# A nanobody against a Campylobacter helveticus AAA family ATPase

Target: MIFIIGGESHTGKSLLAQNLLRKTSFPYLSLDLIKMGFVKLKNPPFKVDEDEKIANFFAPFLNNFIQSALENQQNYIIEGVYLRPKKLQKWLKNDECKILFFYFFLRRILNKIMR

Starting nanobody, numbered sequentially: QVQLVESGGGLVQAGGSLRLSCAASGNIFDFKFVGWYRQTPGSQRELVATILYIFNDKAGNTNYVDSVKGRFTISGDNAKNTVYLQMSSLKPEDTAVYYCNLDQPGYYTEEVYEYWGQGTQVTVSS

In silico complex, binder last:
Amino acid sequence: MIFIIGGESHTGKSLLAQNLLRKTSFPYLSLDLIKMGFVKLKNPPFKVDEDEKIANFFAPFLNNFIQSALENQQNYIIEGVYLRPKKLQKWLKNDECKILFFYFFLRRILNKIMR
Amino acid sequence: QVQLVESGGGLVQAGGSLRLSCAASGNIFDFKFVGWYRQTPGSQRELVATILYIFNDKAGNTNYVDSVKGRFTISGDNAKNTVYLQMSSLKPEDTAVYYCNLDQPGYYTEEVYEYWGQGTQVTVSS
């Protein structure tokens, strides 16, 4: 089972990922940390502010990672802002891969209970 | 498409108990926020209790309004796609139509889909 958590970073995405981590104990993968690993290479494939180039670079990486993890029956939580829905469409009907953009869902919940 | 059907309402004396059920059918996701609301004639619907499911979590994360804390318990059975409201120590002021509400995120979208049931009447006589 793989959870992919995308969307705006300032709005509780990390809080949701931490709650899911506590409930599942799945390994947590931050794409921001992996991005900084690439940016700090001697010949980096992108600069830190090239968002579209970073997203295009990560798309084949993520698709191959997800494929390998599912083949090995591994579980992961993958969190980041460079997740593009169109780049991950091959997983759309796979019940073992859940791609979620939780920002507006969390806002609706907070609006209903924070009164 | 999702459909919600409430049941278990009826007439009960003060101090009594009722168990409401909300059965969901259709495309139900692993991440959902289910709430019980109540409405009296001439008033807006008000929140009573909520349960948040983040994953195949059996327990869910519950929240209650102050007026029902300690008397009402929200719970769920994900195998049956059903949420319950156990109502105890009922008071005449608990008399209302009770509605089930579901919010769930879409996959591959930022949309949140909201559904309502038709309601079930609870009447508490003194």

None of these binders was made or assayed, and all structures and binding effects are predictions.

## The binder's CDR loops

The first step combined P105F, V112Y and E114W in CDR3 and came out behind in the prediction. Neither the starting parent nor this more aromatic variant could be placed reliably on the target, so contacts offered no explanation.

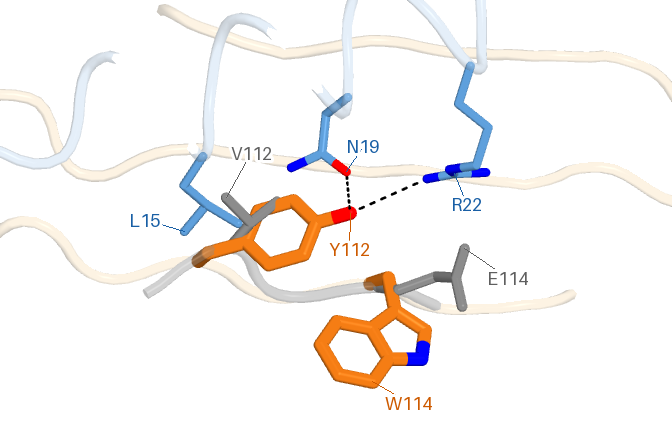
V112Y and E114W near target Leu15, Asn19 and Arg22, with old side chains gray, new ones orange and target residues blue. These views use one predicted model apiece and draw its polar contacts as dashes; only those that persist from model to model count as bonds in the text.

F33I in CDR1 with Y107F in CDR3 was predicted to impair binding. One substitution removed a ring and the other a hydroxyl, and the binding mode stayed uncertain.

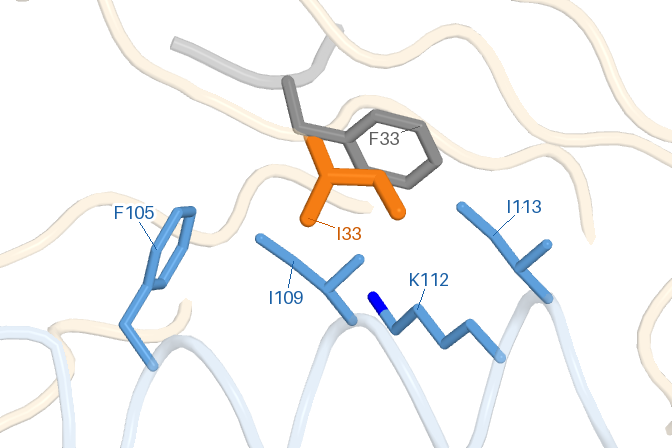
F33I with target Phe105, Ile109, Lys112 and Ile113.

With D103N and Y108R, predicted affinity decreased. Both made CDR3 more positive, without yielding a dependable model of the complex.

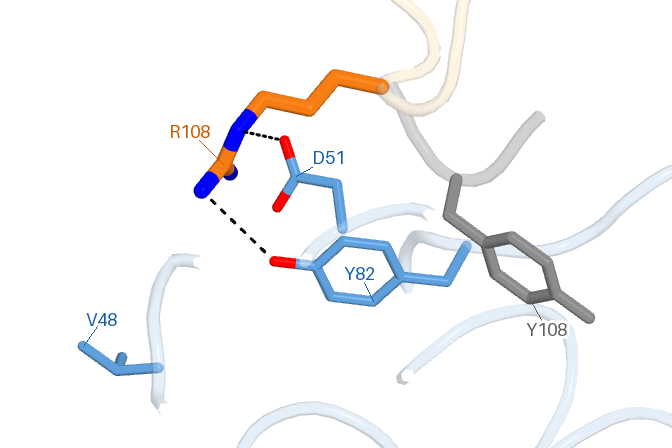
Y108R with target Val48, Asp51 and Tyr82.

F31I, D57Q and D103H, one in each CDR, gave a predicted loss. The binder shed a ring and two carboxylates, but its placement was too doubtful to say which mattered.

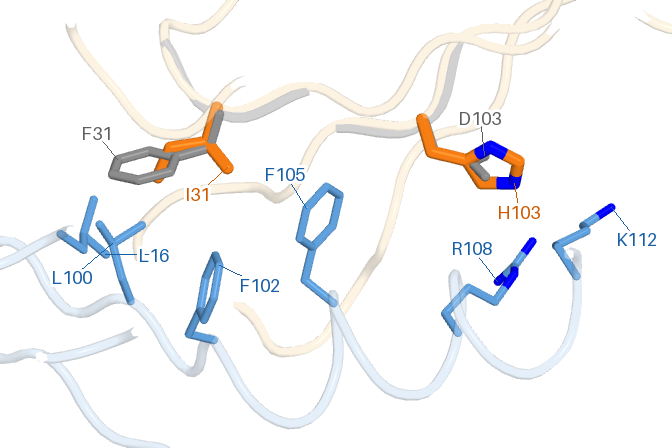
F31I and D103H with target Leu16, Leu100, Phe102, Phe105, Arg108 and Lys112.

D103Q with P105W came out behind in the prediction. Neutralizing the aspartate and trading a rigid proline for a bulky indole left CDR3 without definable partners.

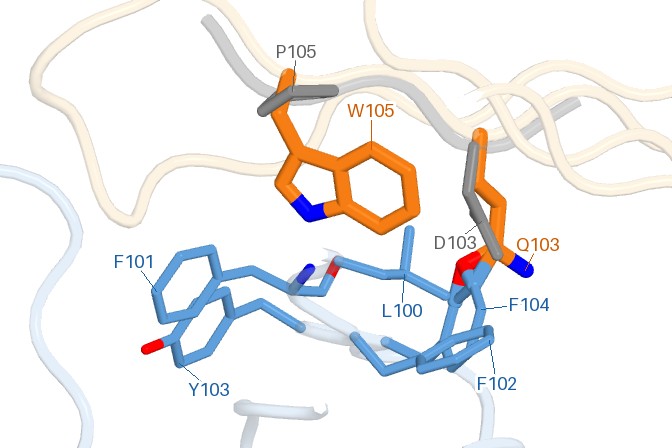
D103Q and P105W with target Leu100 through Phe104.

D30G, F55Y and Y108W, spread over the three loops, left predicted affinity about unchanged. No convincing orientation emerged, and the starting sequence remained the parent.

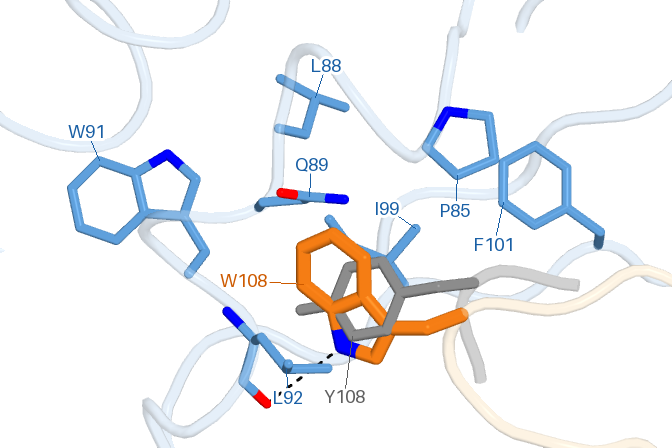
Y108W with target Pro85, Trp91, Leu92, Ile99 and Phe101.

F33Y with Y107G was predicted to impair binding. CDR1 gained a hydroxyl and CDR3 lost a side chain, again with no trustworthy contacts to interpret.

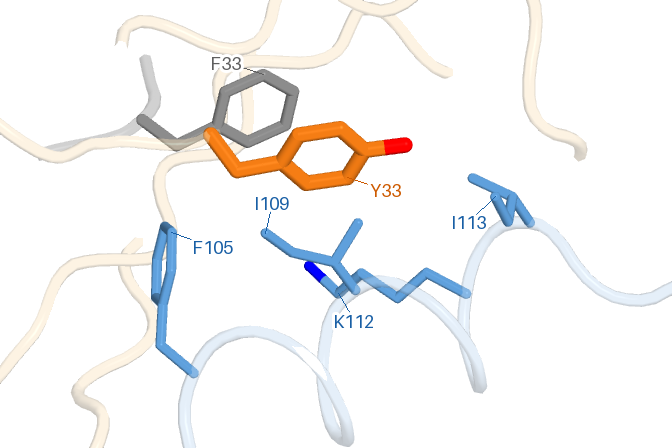
F33Y with target Phe105, Ile109, Lys112 and Ile113.

D30E in CDR1 and Y108N in CDR3 produced a large predicted gain, and this variant became the parent. The binder now sat in a well-defined position. Its Asn108 lay against target Leu92, hydrogen-bonded to the backbone of Cys97 and Ile99, and paired its own main chain with that of Ile99. A short amide suits an exposed strand edge and probably helped anchor the loop. Binder Glu30 made no persistent contact here, although the step did not separate the two substitutions.

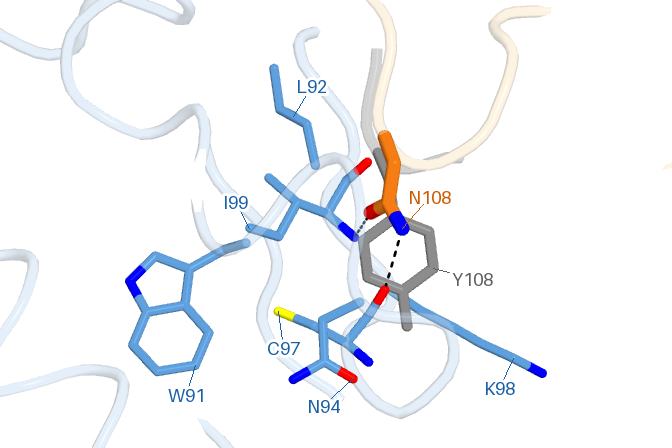
Y108N with target Trp91, Leu92, Asn94, Cys97, Lys98 and Ile99.

## The target's strand and C-terminal helix

F33I and Y107F, repeated on the new parent, decreased predicted affinity. Binder Phe33 had covered target Phe105, Ile109, Lys112 and Ile113, whereas isoleucine missed Ile113. At binder position 107, phenylalanine kept target Lys98 and Leu100 but lost Met1. Binder Leu52 also left target Phe105, and binder Glu114 lost its salt bridge to Lys112. The smaller residue at 33 may have loosened the fit along the helix.

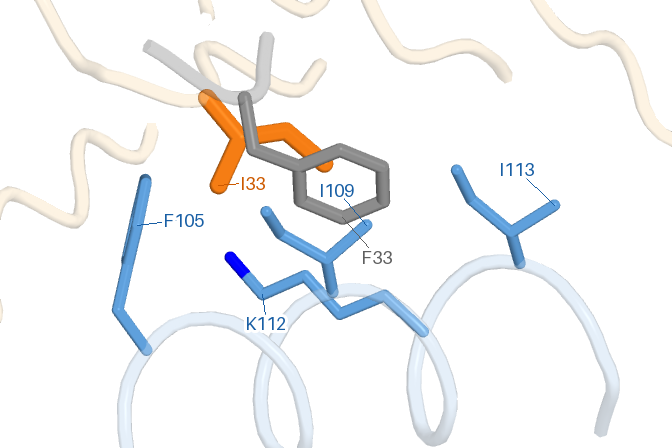
F33I beside target Phe105, Ile109, Lys112 and Ile113.

F31I with the reversion N108Y came out behind in the prediction. Binder Tyr108 kept the main-chain pairing with target Ile99 and bonded to the Leu92 backbone, but the amide's bonds to Cys97 and Ile99 were gone. Binder Phe31 had reached target Phe3, Leu20, Leu100 and Phe102, while isoleucine met only Phe102 and Phe105. Either change could have been responsible.

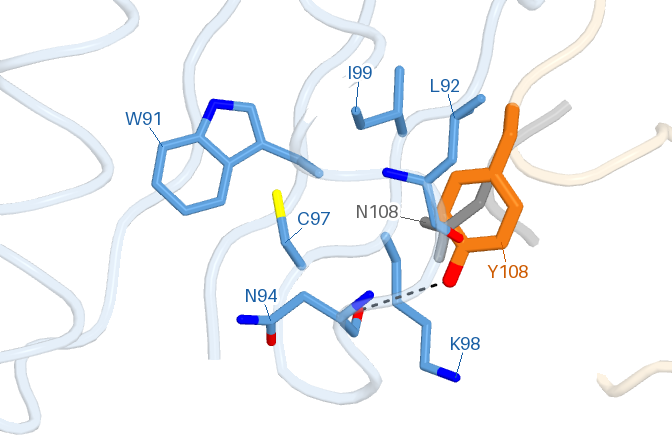
N108Y with target Trp91, Leu92, Asn94, Cys97, Lys98 and Ile99.

I54L in CDR2, with Y107F and E110T in CDR3, was predicted to improve binding, and all three were carried forward. Binder residue 54 moved from target Leu16, Asn19 and Leu20 onto Phe102, and binder residue 107 exchanged target Met1 for Phe3. Binder Thr110 kept target Pro85 and Phe104 and added Phe101, a nonpolar patch that plausibly suited threonine better than a carboxylate. Elsewhere, binder Asn108 gained a bond to the target's Leu92 backbone, while binder Phe31 lost Leu20.

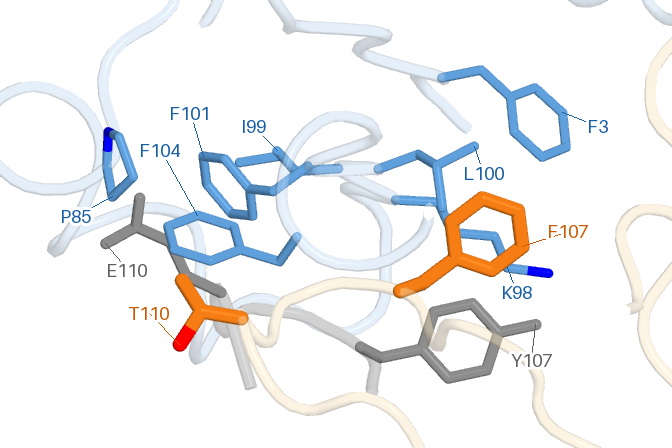
Y107F and E110T with target Phe3, Pro85, Lys98, Leu100, Phe101 and Phe104.

F33V, N108Y and T110E brought a large predicted loss. The variant no longer had a reliable position, so its contacts could not be read. Shrinking the ring that covered the target helix, removing the amide that held the strand and returning a charge beside target Phe104 may have undermined several supports at once.

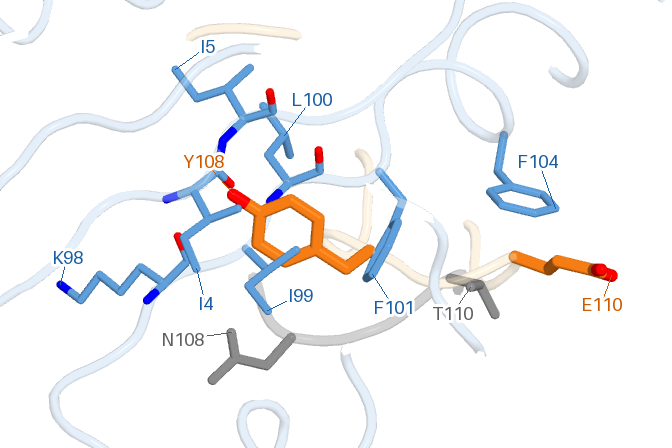
N108Y and T110E with target Lys98 through Phe101, and Phe104.

With F31L and K32Y in CDR1, predicted affinity increased greatly, making this the parent. Binder Phe31 had touched target Leu16, Leu100 and Phe102, yet leucine kept only Leu100, and residue 32 merely grazed target Phe105 before and after. These local contacts did not explain the gain. In CDR2, however, the backbone of binder Leu54 gained a hydrogen bond to target Asn19, and binder Phe55 picked up Leu16 and Asn19. The CDR1 pair may have let the neighbouring loop settle against that helix.

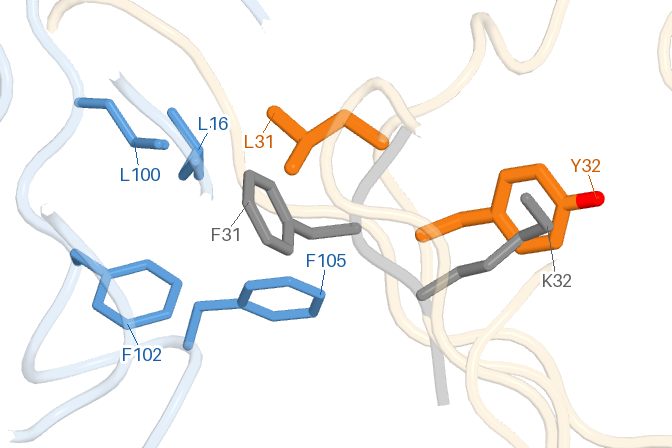
F31L and K32Y with target Leu16, Leu100, Phe102 and Phe105.

The reversions Y32K, F107Y and T110E were predicted to impair binding. Binder Lys32 still only brushed target Phe105, and binder Glu110 kept threonine's neighbours, placing a charge among nonpolar groups. Binder Tyr107 traded target Leu100 for Phe3. Although binder Leu31 gained target Leu16 and Phe105, binder Asp57 lost its salt bridge to Arg22. The cost could not be assigned to any single reversion.

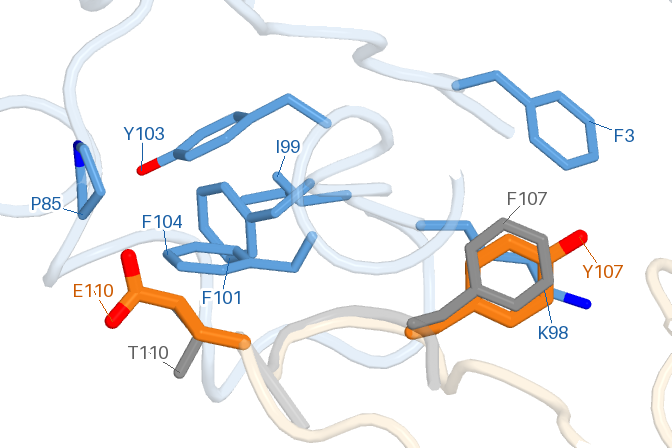
F107Y and T110E with target Phe3, Pro85, Lys98, Phe101 and Phe104.

## The helices flanking the strand

L54F and F55I in CDR2, with F107R in CDR3, came out far behind in the prediction. In the parent, Leu54 lay between target Leu16 and Phe102, Phe55 spread over Leu16, Asn19, Leu20 and Lys23, and Phe107 rested on Lys98 and Leu100. The variant could not be placed with confidence. Crowding at 54, reduced coverage at 55 and a positive charge beside target Lys98 were all possible causes.

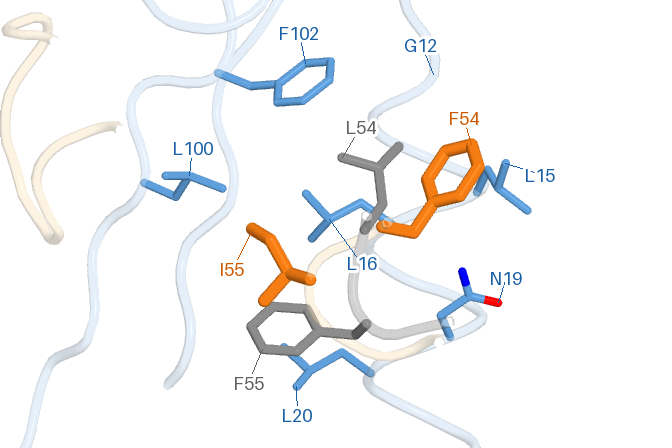
L54F and F55I with target Leu15, Leu16, Asn19, Leu20 and Phe102.

For L31V with F55L, predicted affinity decreased. Binder residue 31 shifted from target Leu100 to Leu16 and Phe105. Binder Leu55 retained most of the ring's partners, but its packing against target Lys23 gave way to a backbone hydrogen bond. Binder Phe29, Leu54 and Phe107 picked up target Leu100, Leu15 and Ile99, respectively, while binder Val112 lost its backbone bond to target Arg108. The smaller side chains seemed to rearrange the interface, and the added contacts apparently did not compensate.

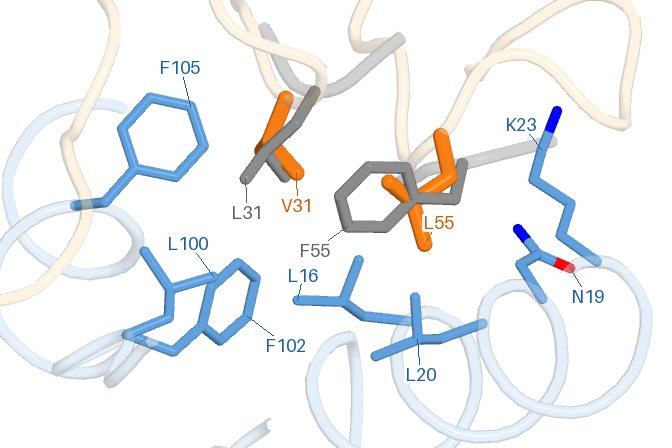
L31V and F55L with target Leu16, Asn19, Leu20, Lys23, Leu100 and Phe105.

D103E and T110V in CDR3 gave a predicted loss. Binder Glu103 preserved the salt bridges to target Arg108 and Lys112, but its packing moved from Arg108 to Ile109 and Lys112. Binder Val110, with a methyl replacing the hydroxyl, lost target Pro85. Binder Leu52 left target Ile109, and binder Val112 lost both target Phe104 and its backbone bond to Arg108. In return, binder Glu114 gained a salt bridge to Arg108, and binder Leu31 reached Leu16 and Phe105. The longer acid may have nudged the binder along the helix, though valine could also have contributed.

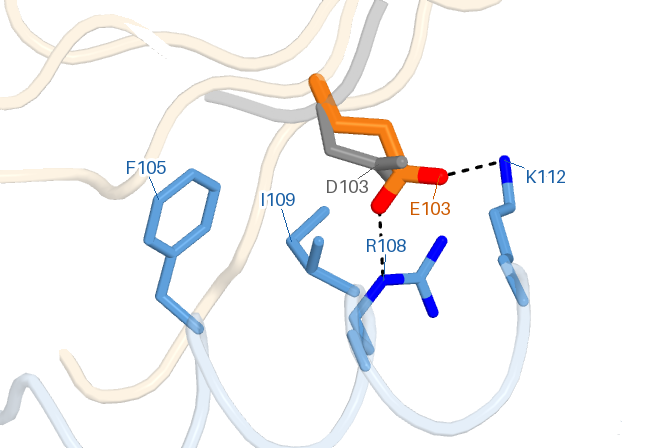
D103E with target Phe105, Arg108, Ile109 and Lys112.

L54F in CDR2 with G106D in CDR3 was predicted to impair binding severely, and no dependable complex remained. Binder Gly106 had only skimmed target Ile99 and Leu100, where an aspartate might have lacked room or a polar partner. Phenylalanine may again have been too bulky between target Leu16 and Phe102, but L54F was never tried alone.

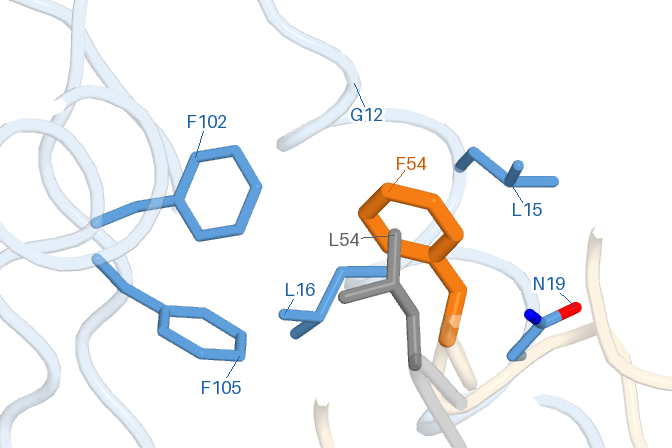
L54F with target Gly12, Leu15, Leu16, Asn19, Phe102 and Phe105.

## The interface as a whole

The best design carried D30E, F31L, K32Y, I54L, Y107F, Y108N and E110T. It came out far ahead of the start in the prediction, with a confidently modelled interface.

Its sequence: QVQLVESGGGLVQAGGSLRLSCAASGNIFELYFVGWYRQTPGSQRELVATILYLFNDKAGNTNYVDSVKGRFTISGDNAKNTVYLQMSSLKPEDTAVYYCNLDQPGFNTTEVYEYWGQGTQVTVSS

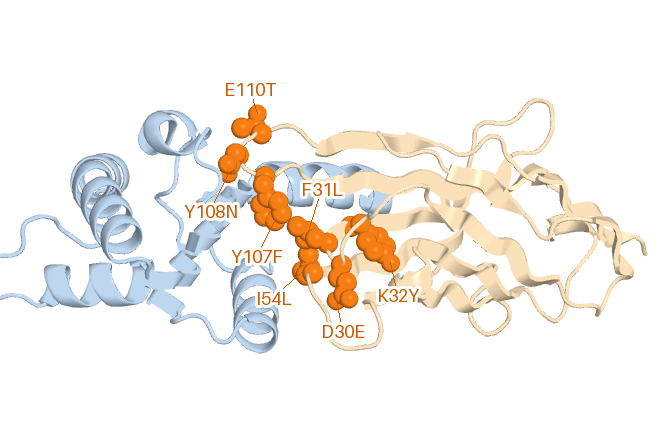
The final complex, with the target pale blue, the binder pale orange and side chains that differ from the start as orange spheres.

Along the target's strand, the predictions favored a binder with a short amide, Asn108, bonding to the backbone of Leu92, Cys97 and Ile99. Nonpolar binder residues Leu31, Pro105 and Phe107 covered target Leu100, and a small, uncharged Thr110 met target Pro85, Phe101 and Phe104.

On the C-terminal helix, they favored an aromatic binder Phe33, with Leu52 and Val112, over the hydrophobic face around target Phe105. Binder Asp103 and Glu114 complemented the positive patch of target Arg108 and Lys112. On the helix bearing target Leu16, they favored an aliphatic Leu54 and an aromatic Phe55 in the binder, bordered by salt bridges from binder Glu30 to target Lys23 and binder Asp57 to target Arg22.

The predictions argued against smaller binder residues at 33 or 55, branching near the backbone at 31, phenylalanine at 54, a longer acid at 103, tyrosine at 108 and charges at 106, 107 or 110. Since every step combined substitutions, these preferences were inferred from groups of changes and not established one position at a time.